Nanobody design against a CHRD domain-containing protein

A phenylalanine on one strand of the target stands out at this site, with a largely nonpolar patch on one side and loops bearing acidic residues on the other. The target is a CHRD domain-containing protein from a Gemmatimonadota bacterium, and the binder is a 113-residue nanobody. All structures and binding outcomes here are computed predictions, not measurements.

Target sequence: MASRYFLGNLLVLAVLAAACGDDETGPSEERFASVLSGAGEVPAVATSASGSASLKLRGSTMDVTVSVSNLGGAFAVHIHGPATTGQEADPVVGLPIADGVTSGTLASVTGATATSLRGLTVMKGTVSFDSALVLIRKGLAYINVHTEANPDGEIRGHIGKSATSNPDPPGGGGY

Starting nanobody: QVQLVESGGGLVQPGRSLRLSCAASGYTISHFAMAWYRQAPGKQRELVASISTSGSADYADSVKGRFTISRDNGKNTVYLQMNSLKPEDTAVYYCNVFMSSYWGQGTQVTVSS

Structure prediction before any mutation:
Amino acid sequence: MASRYFLGNLLVLAVLAAACGDDETGPSEERFASVLSGAGEVPAVATSASGSASLKLRGSTMDVTVSVSNLGGAFAVHIHGPATTGQEADPVVGLPIADGVTSGTLASVTGATATSLRGLTVMKGTVSFDSALVLIRKGLAYINVHTEANPDGEIRGHIGKSATSNPDPPGGGGY
Amino acid sequence: QVQLVESGGGLVQPGRSLRLSCAASGYTISHFAMAWYRQAPGKQRELVASISTSGSADYADSVKGRFTISRDNGKNTVYLQMNSLKPEDTAVYYCNVFMSSYWGQGTQVTVSS
């Protein structure tokens, strides 16, 4: 039976093995975005300020960047949860912010973990750092920027998943 | 604009008590978690206690059972009751709108025999 040497054993197994195993490396990067606006506040705030956030989660590690335009007097940037759009929640993560920024990068943290917060602050006793990552992954978190003119928040955006295969993300995951 | 003014610091002997006050103005603190930090000479500023908007408190291990944070939203004030003071509690104590850039100027606490 000469055909069995060829057809079944090596080519099928080699193709299946190559397809199954070639690109498995460490934890996948999950990307999230948020579009921050006064309309996103509860209740809505009339402002010309706007912002965006980019979050990257890899296992238990978080990168987060918040950028703003036409924003003055920021004194706090928080991740809040659990909440859906239109709900309010307590802050769970505080971001260190750059002084005096009115346009550009207001906050940027790379490589934060539960044991190395990289300048992040967490609310002990209610939500851990790892629990905050769960809220982000479940779509139950939002970013809020607090300013002197609007101490309860001037611009807010829900954190949503970004499309990882789209080179021009449509922003649909930013709500 | 939120302003925070601490008071109640001083020089005390070990084993004694002090009560710190943080009076806030410019905005009601009822919507914010509040915190006390301290900084001893040559050391990093450290979180001592925090209190949520609902009154839930958390403490550094070094002060648990000796210190109590509380808030009176009607007086727009946060307190730190410090009992059984030790020399290692010597520091400048700062009030902070928790997770924010709003800080008080600080009040000195010195515990010395």

Numbering is sequential along each chain, with no antibody scheme applied. In the starting model, the binder's CDR3 lies against target Phe75 and the neighbouring patch, while CDR1 reaches target Pro151 and Asp152. Each round makes substitutions in the parent sequence, the best design so far.

Round 1. In the Met99Arg/Tyr102Arg variant, predicted recognition of the target is far poorer than in the parent sequence. Both positions are in CDR3. Met99 packs among target His78, Pro91, Val93, Gly94, Thr121, Val122 and Met123, and its backbone hydrogen-bonds to His78. Tyr102 rests on target Phe75. The variant has no reliable pose. Charge probably suits these surfaces poorly, but this round cannot separate the two substitutions.

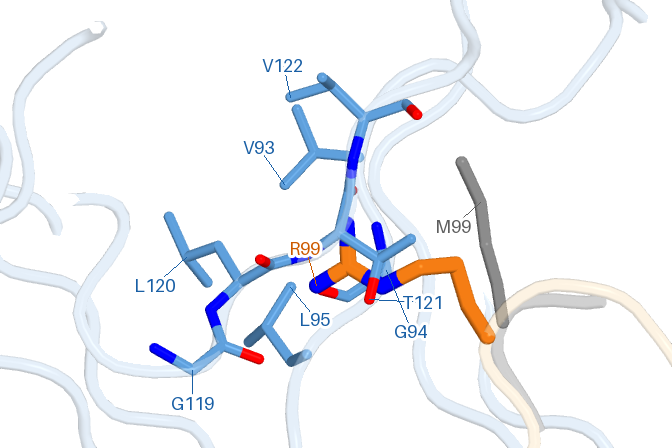
Met99Arg overlaid on the parent pose near target Val93, Gly94, Thr121 and Val122, with the old side chain gray, the new one orange and target residues blue. Throughout, dashed lines are the polar contacts of just the one model drawn; the discussion ignores those that don't recur across predictions.

Round 2. The likely effect of Tyr27Phe is that binding gets weaker. In CDR1, Tyr27 lies against target Pro151 and Asp152 and hydrogen-bonds to the latter. Phenylalanine lacks the hydroxyl and keeps no consistent hold on the target. New contacts from binder Thr53 to target Asp90 and from binder Tyr102 to target Glu148 apparently do not compensate. Tyr27 stays.

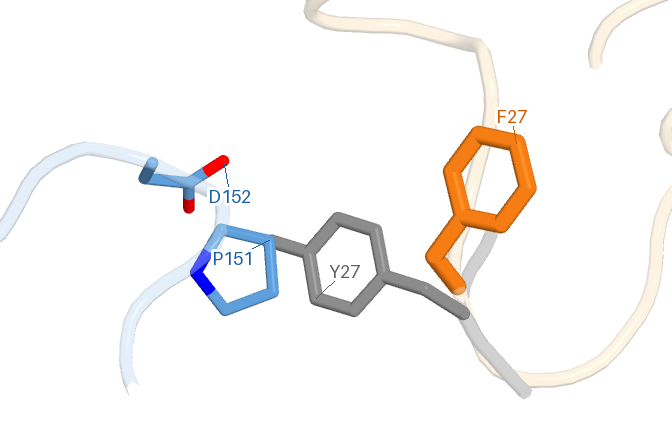
Tyr27Phe beside target Pro151 and Asp152.

Round 3. Predicted summary for Tyr102Gly: a large setback. Glycine removes the ring that packs against target Phe75, and the complex can no longer be modelled with confidence. The lost packing and a more flexible backbone at the end of CDR3 could both contribute.

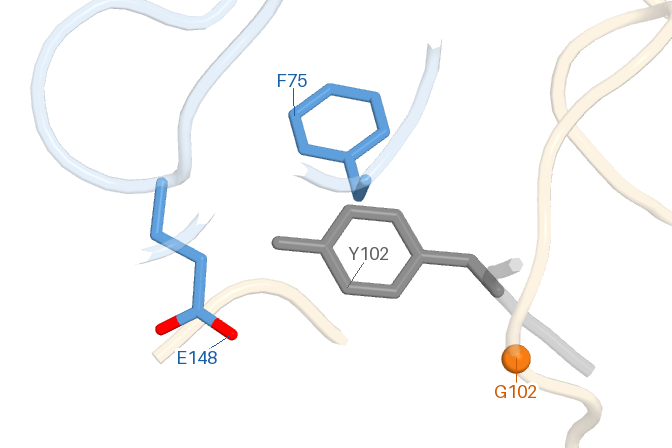
Tyr102Gly beside target Phe75 and Glu148.

Round 4. Tyr27Leu/Thr53Ser, set against the target, is a predicted improvement on the parent sequence. Leu27 keeps the contact with target Pro151 and gives up those with Asp152. In CDR2, Ser53 only grazes target Asp90, as threonine did. Leucine may fit the proline better than either aromatic ring, and the hydrogen bond from position 27 appears dispensable. Neither substitution is tested alone, so the credit cannot be assigned. Both enter the parent sequence.

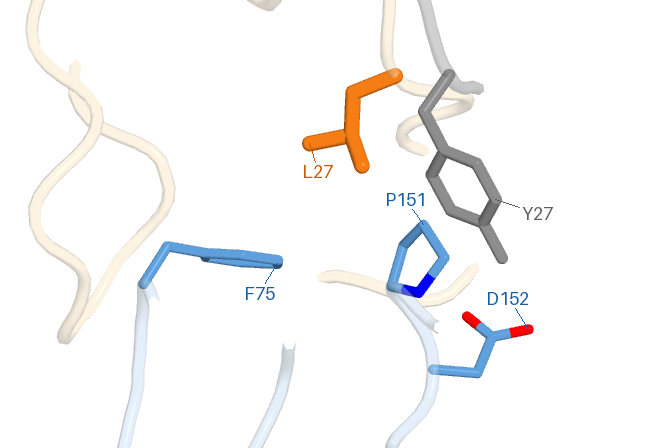
Tyr27Leu with target Phe75, Pro151 and Asp152.

Round 5. When Met99Val is introduced into the parent sequence, modelled binding is greatly weakened. No dependable pose remains. Valine is nonpolar too, but it is short and branches next to the backbone, so it probably cannot follow methionine across the patch from target His78 to Met123.

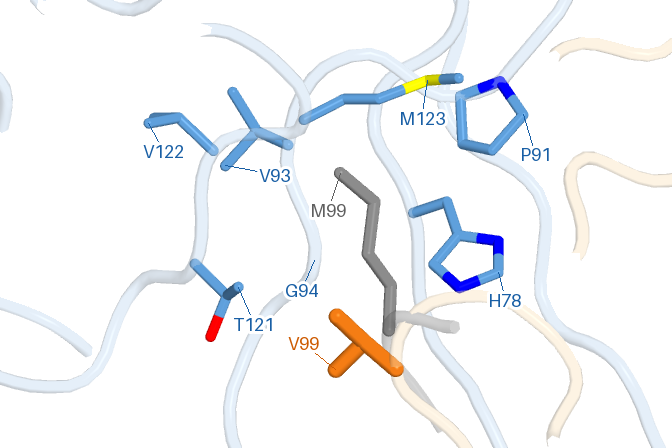
Met99Val among target His78, Pro91, Val93, Gly94 and Thr121 to Met123.

Round 6. If Ser101Asp is introduced, binding is expected to weaken sharply. Ser101 in CDR3 pairs backbone to backbone with target Phe75, and its hydroxyl appears to bond to that backbone as well. The variant cannot be placed confidently. Aspartate is larger, charged and normally unable to donate a side-chain hydrogen bond, which probably disrupts this close pairing.

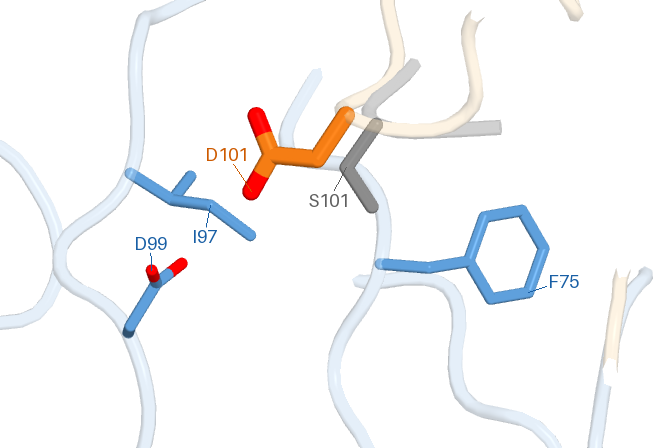
Ser101Asp near target Phe75, Ile97 and Asp99.

Round 7. In the Ser53Asp variant, predicted recognition is far poorer than in the parent sequence. Ser53 in CDR2 only brushes target Asp90, yet the substitution leaves no credible pose. Repulsion between the two carboxylates is a plausible cause, since losing so slight a contact would hardly account for the result.

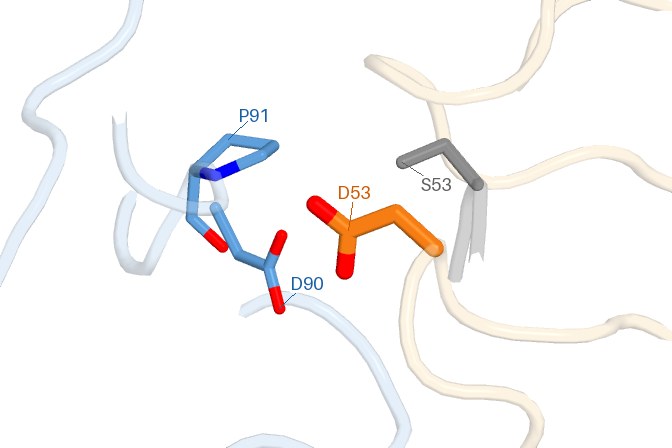
Ser53Asp beside target Asp90 and Pro91.

Round 8. The likely effect of His31Arg is that binding gets stronger. His31 in CDR1 packs against target Asp152 and hydrogen-bonds to it. Arginine keeps the packing and forms a salt bridge, and its long, positively charged side chain seems a better match for this acidic loop residue. The contact between binder Asp58 and target Lys124 is lost along the way. Arg31 joins Leu27 and Ser53 in the parent sequence.

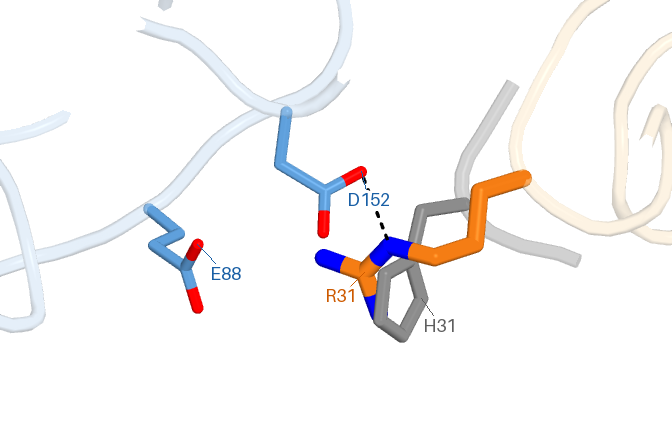
His31Arg with target Glu88 and Asp152.

Round 9. Predicted summary for Phe98Met/Met99Phe: a large setback. In the parent's CDR3, Phe98 lies on target Thr121 and Met123, next to the patch that Met99 covers. Swapping them preserves the composition but yields no trustworthy pose. A rigid ring may fit poorly at 99, or the ring may be missed at 98.

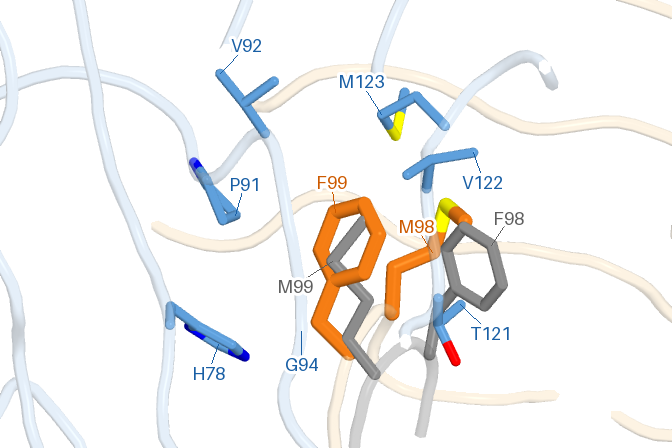
Phe98Met/Met99Phe near target His78, Pro91, Thr121 and Met123.

Round 10. Tyr102Arg, set against the target, is a large predicted regression from the parent sequence. Arg102 still touches target Phe75 and adds a salt bridge to Glu148, but the pose shifts. Binder Phe32 and Ser100 leave Phe75, and Met99 stops packing on His78. Binder Val2, Phe32 and Ala33 pick up target Pro151, Asp152 and Pro91, respectively. The salt bridge seems to come at the cost of the central packing. This substitution could by itself account for the setback in round 1.

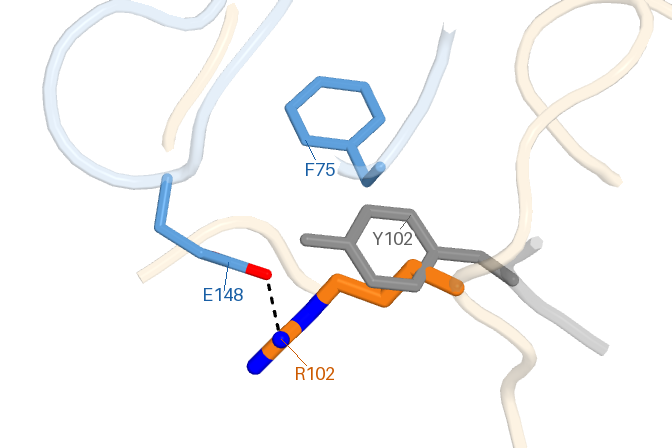
Tyr102Arg beside target Phe75 and Glu148.

Round 11. When Phe98Met/Met99Trp is introduced, modelled binding is greatly weakened, with no reliable placement of the binder. Tryptophan may be too bulky for the space between target His78 and Met123, although the loss of Phe98 again confounds the reading.

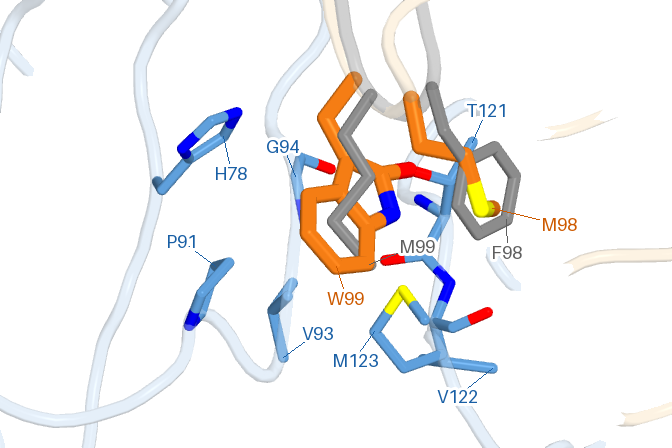
Phe98Met/Met99Trp among target His78, Pro91, Val93 and Thr121 to Met123.

Round 12. If Met99Lys is introduced, binding is expected to weaken sharply, and no convincing pose emerges. Lysine is unbranched and flexible like methionine, but it would bring a charge into a mostly nonpolar patch. Taken with valine, this suggests that position 99 needs both reach and nonpolar character.

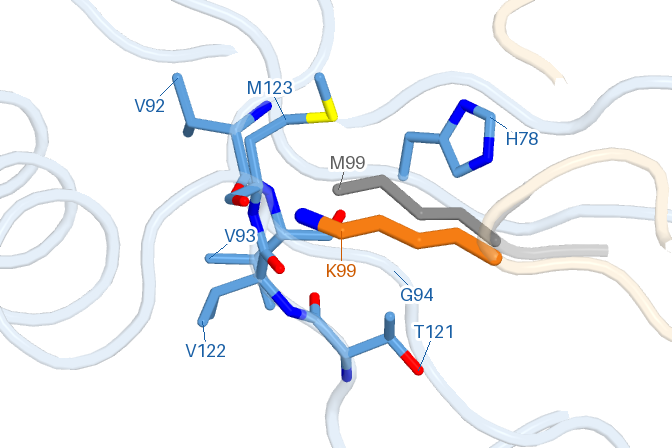
Met99Lys overlaid on the parent pose near target His78, Val93 and Thr121 to Met123.

Round 13. In the Phe98Met/Met99Arg variant, predicted recognition is far poorer than in the parent sequence. The packing of both original residues around target Thr121 and Met123 gives way to an uncertain pose. Arginine at 99 probably shares lysine's difficulty, though the part played by Met98 is unresolved.

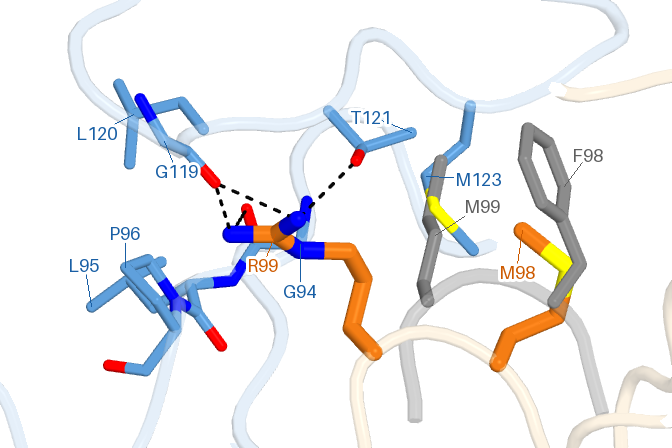
Phe98Met/Met99Arg near target Gly94, Leu95, Thr121 and Met123.

Round 14. The likely effect of Phe32Leu/Asp58Gly is that binding gets neither stronger nor weaker. Phe32 in CDR1 packs on target Phe75 and Pro151, whereas leucine only skims His146, Pro151 and Asp152. Position 58 in CDR2 stays at the fringe, near target Lys124. The pose shifts, and binder Met99 loses its contacts with His78 and Val93. Meanwhile binder Arg31 hydrogen-bonds to the backbone of target Val42, and binder Ala33 and Leu47 meet target Pro91 and Lys124. Gains and losses may roughly cancel. Neither substitution is carried forward.

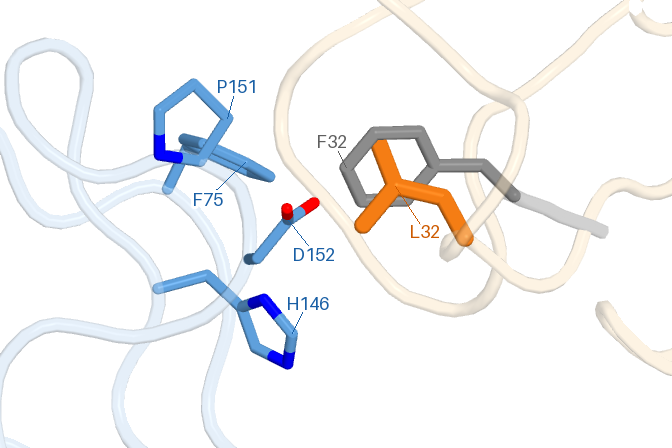
Phe32Leu with target Phe75, His146, Pro151 and Asp152.

Round 15. Predicted summary for Tyr102Gln: a large setback. Glutamine still touches target Phe75, but binder Ser100 no longer does. The backbone of binder Val2 gains a hydrogen bond to target Glu148, and Met99 reaches target Val92. These modest changes do not explain the size of the drop. Considered with glycine and arginine, the result suggests that the tyrosine ring itself matters.

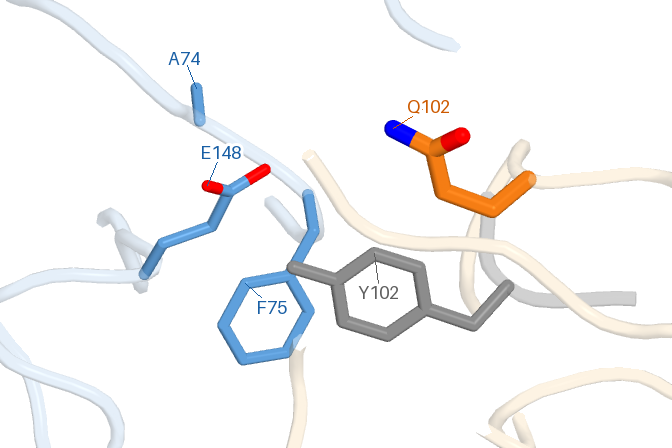
Tyr102Gln near target Ala74, Phe75 and Glu148.

The best design overall is the parent sequence from round 8, carrying Tyr27Leu/His31Arg/Thr53Ser. It is predicted to bind far better than the start, with moderate confidence in the modelled interface.

Final nanobody: QVQLVESGGGLVQPGRSLRLSCAASGLTISRFAMAWYRQAPGKQRELVASISSSGSADYADSVKGRFTISRDNGKNTVYLQMNSLKPEDTAVYYCNVFMSSYWGQGTQVTVSS

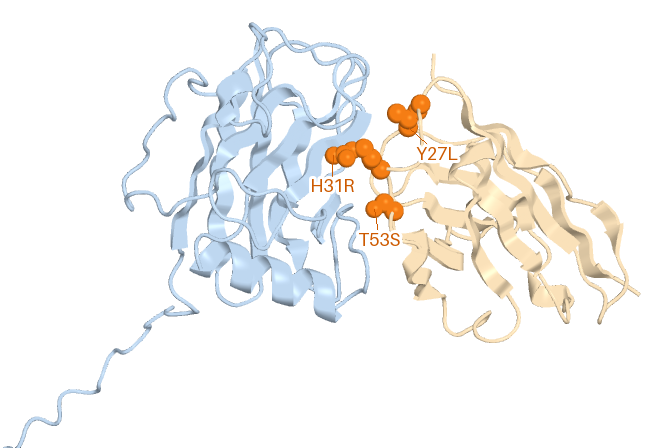
The final complex, with the target pale blue, the binder pale orange and the side chains that differ from the start as orange spheres.

The predictions favor an intact CDR3 at the centre of this interface. Binder position 99 suits a long, flexible, nonpolar side chain, and only methionine serves among those tried. Position 101 suits a small hydrogen-bond donor against the backbone of target Phe75, and position 102 suits tyrosine against Phe75 itself, with binder Ser100 and Phe32 alongside. Phe98 covers target Thr121 and Met123, although it is never varied alone.

The predicted gains lie toward the edge: arginine at binder position 31 opposite target Asp152, and leucine at 27 on target Pro151 together with serine at 53. The predictions argue against charge or a short branched side chain at 99, aspartate at 53 or 101, phenylalanine at 27, and giving up the ring at 102, even in exchange for a salt bridge.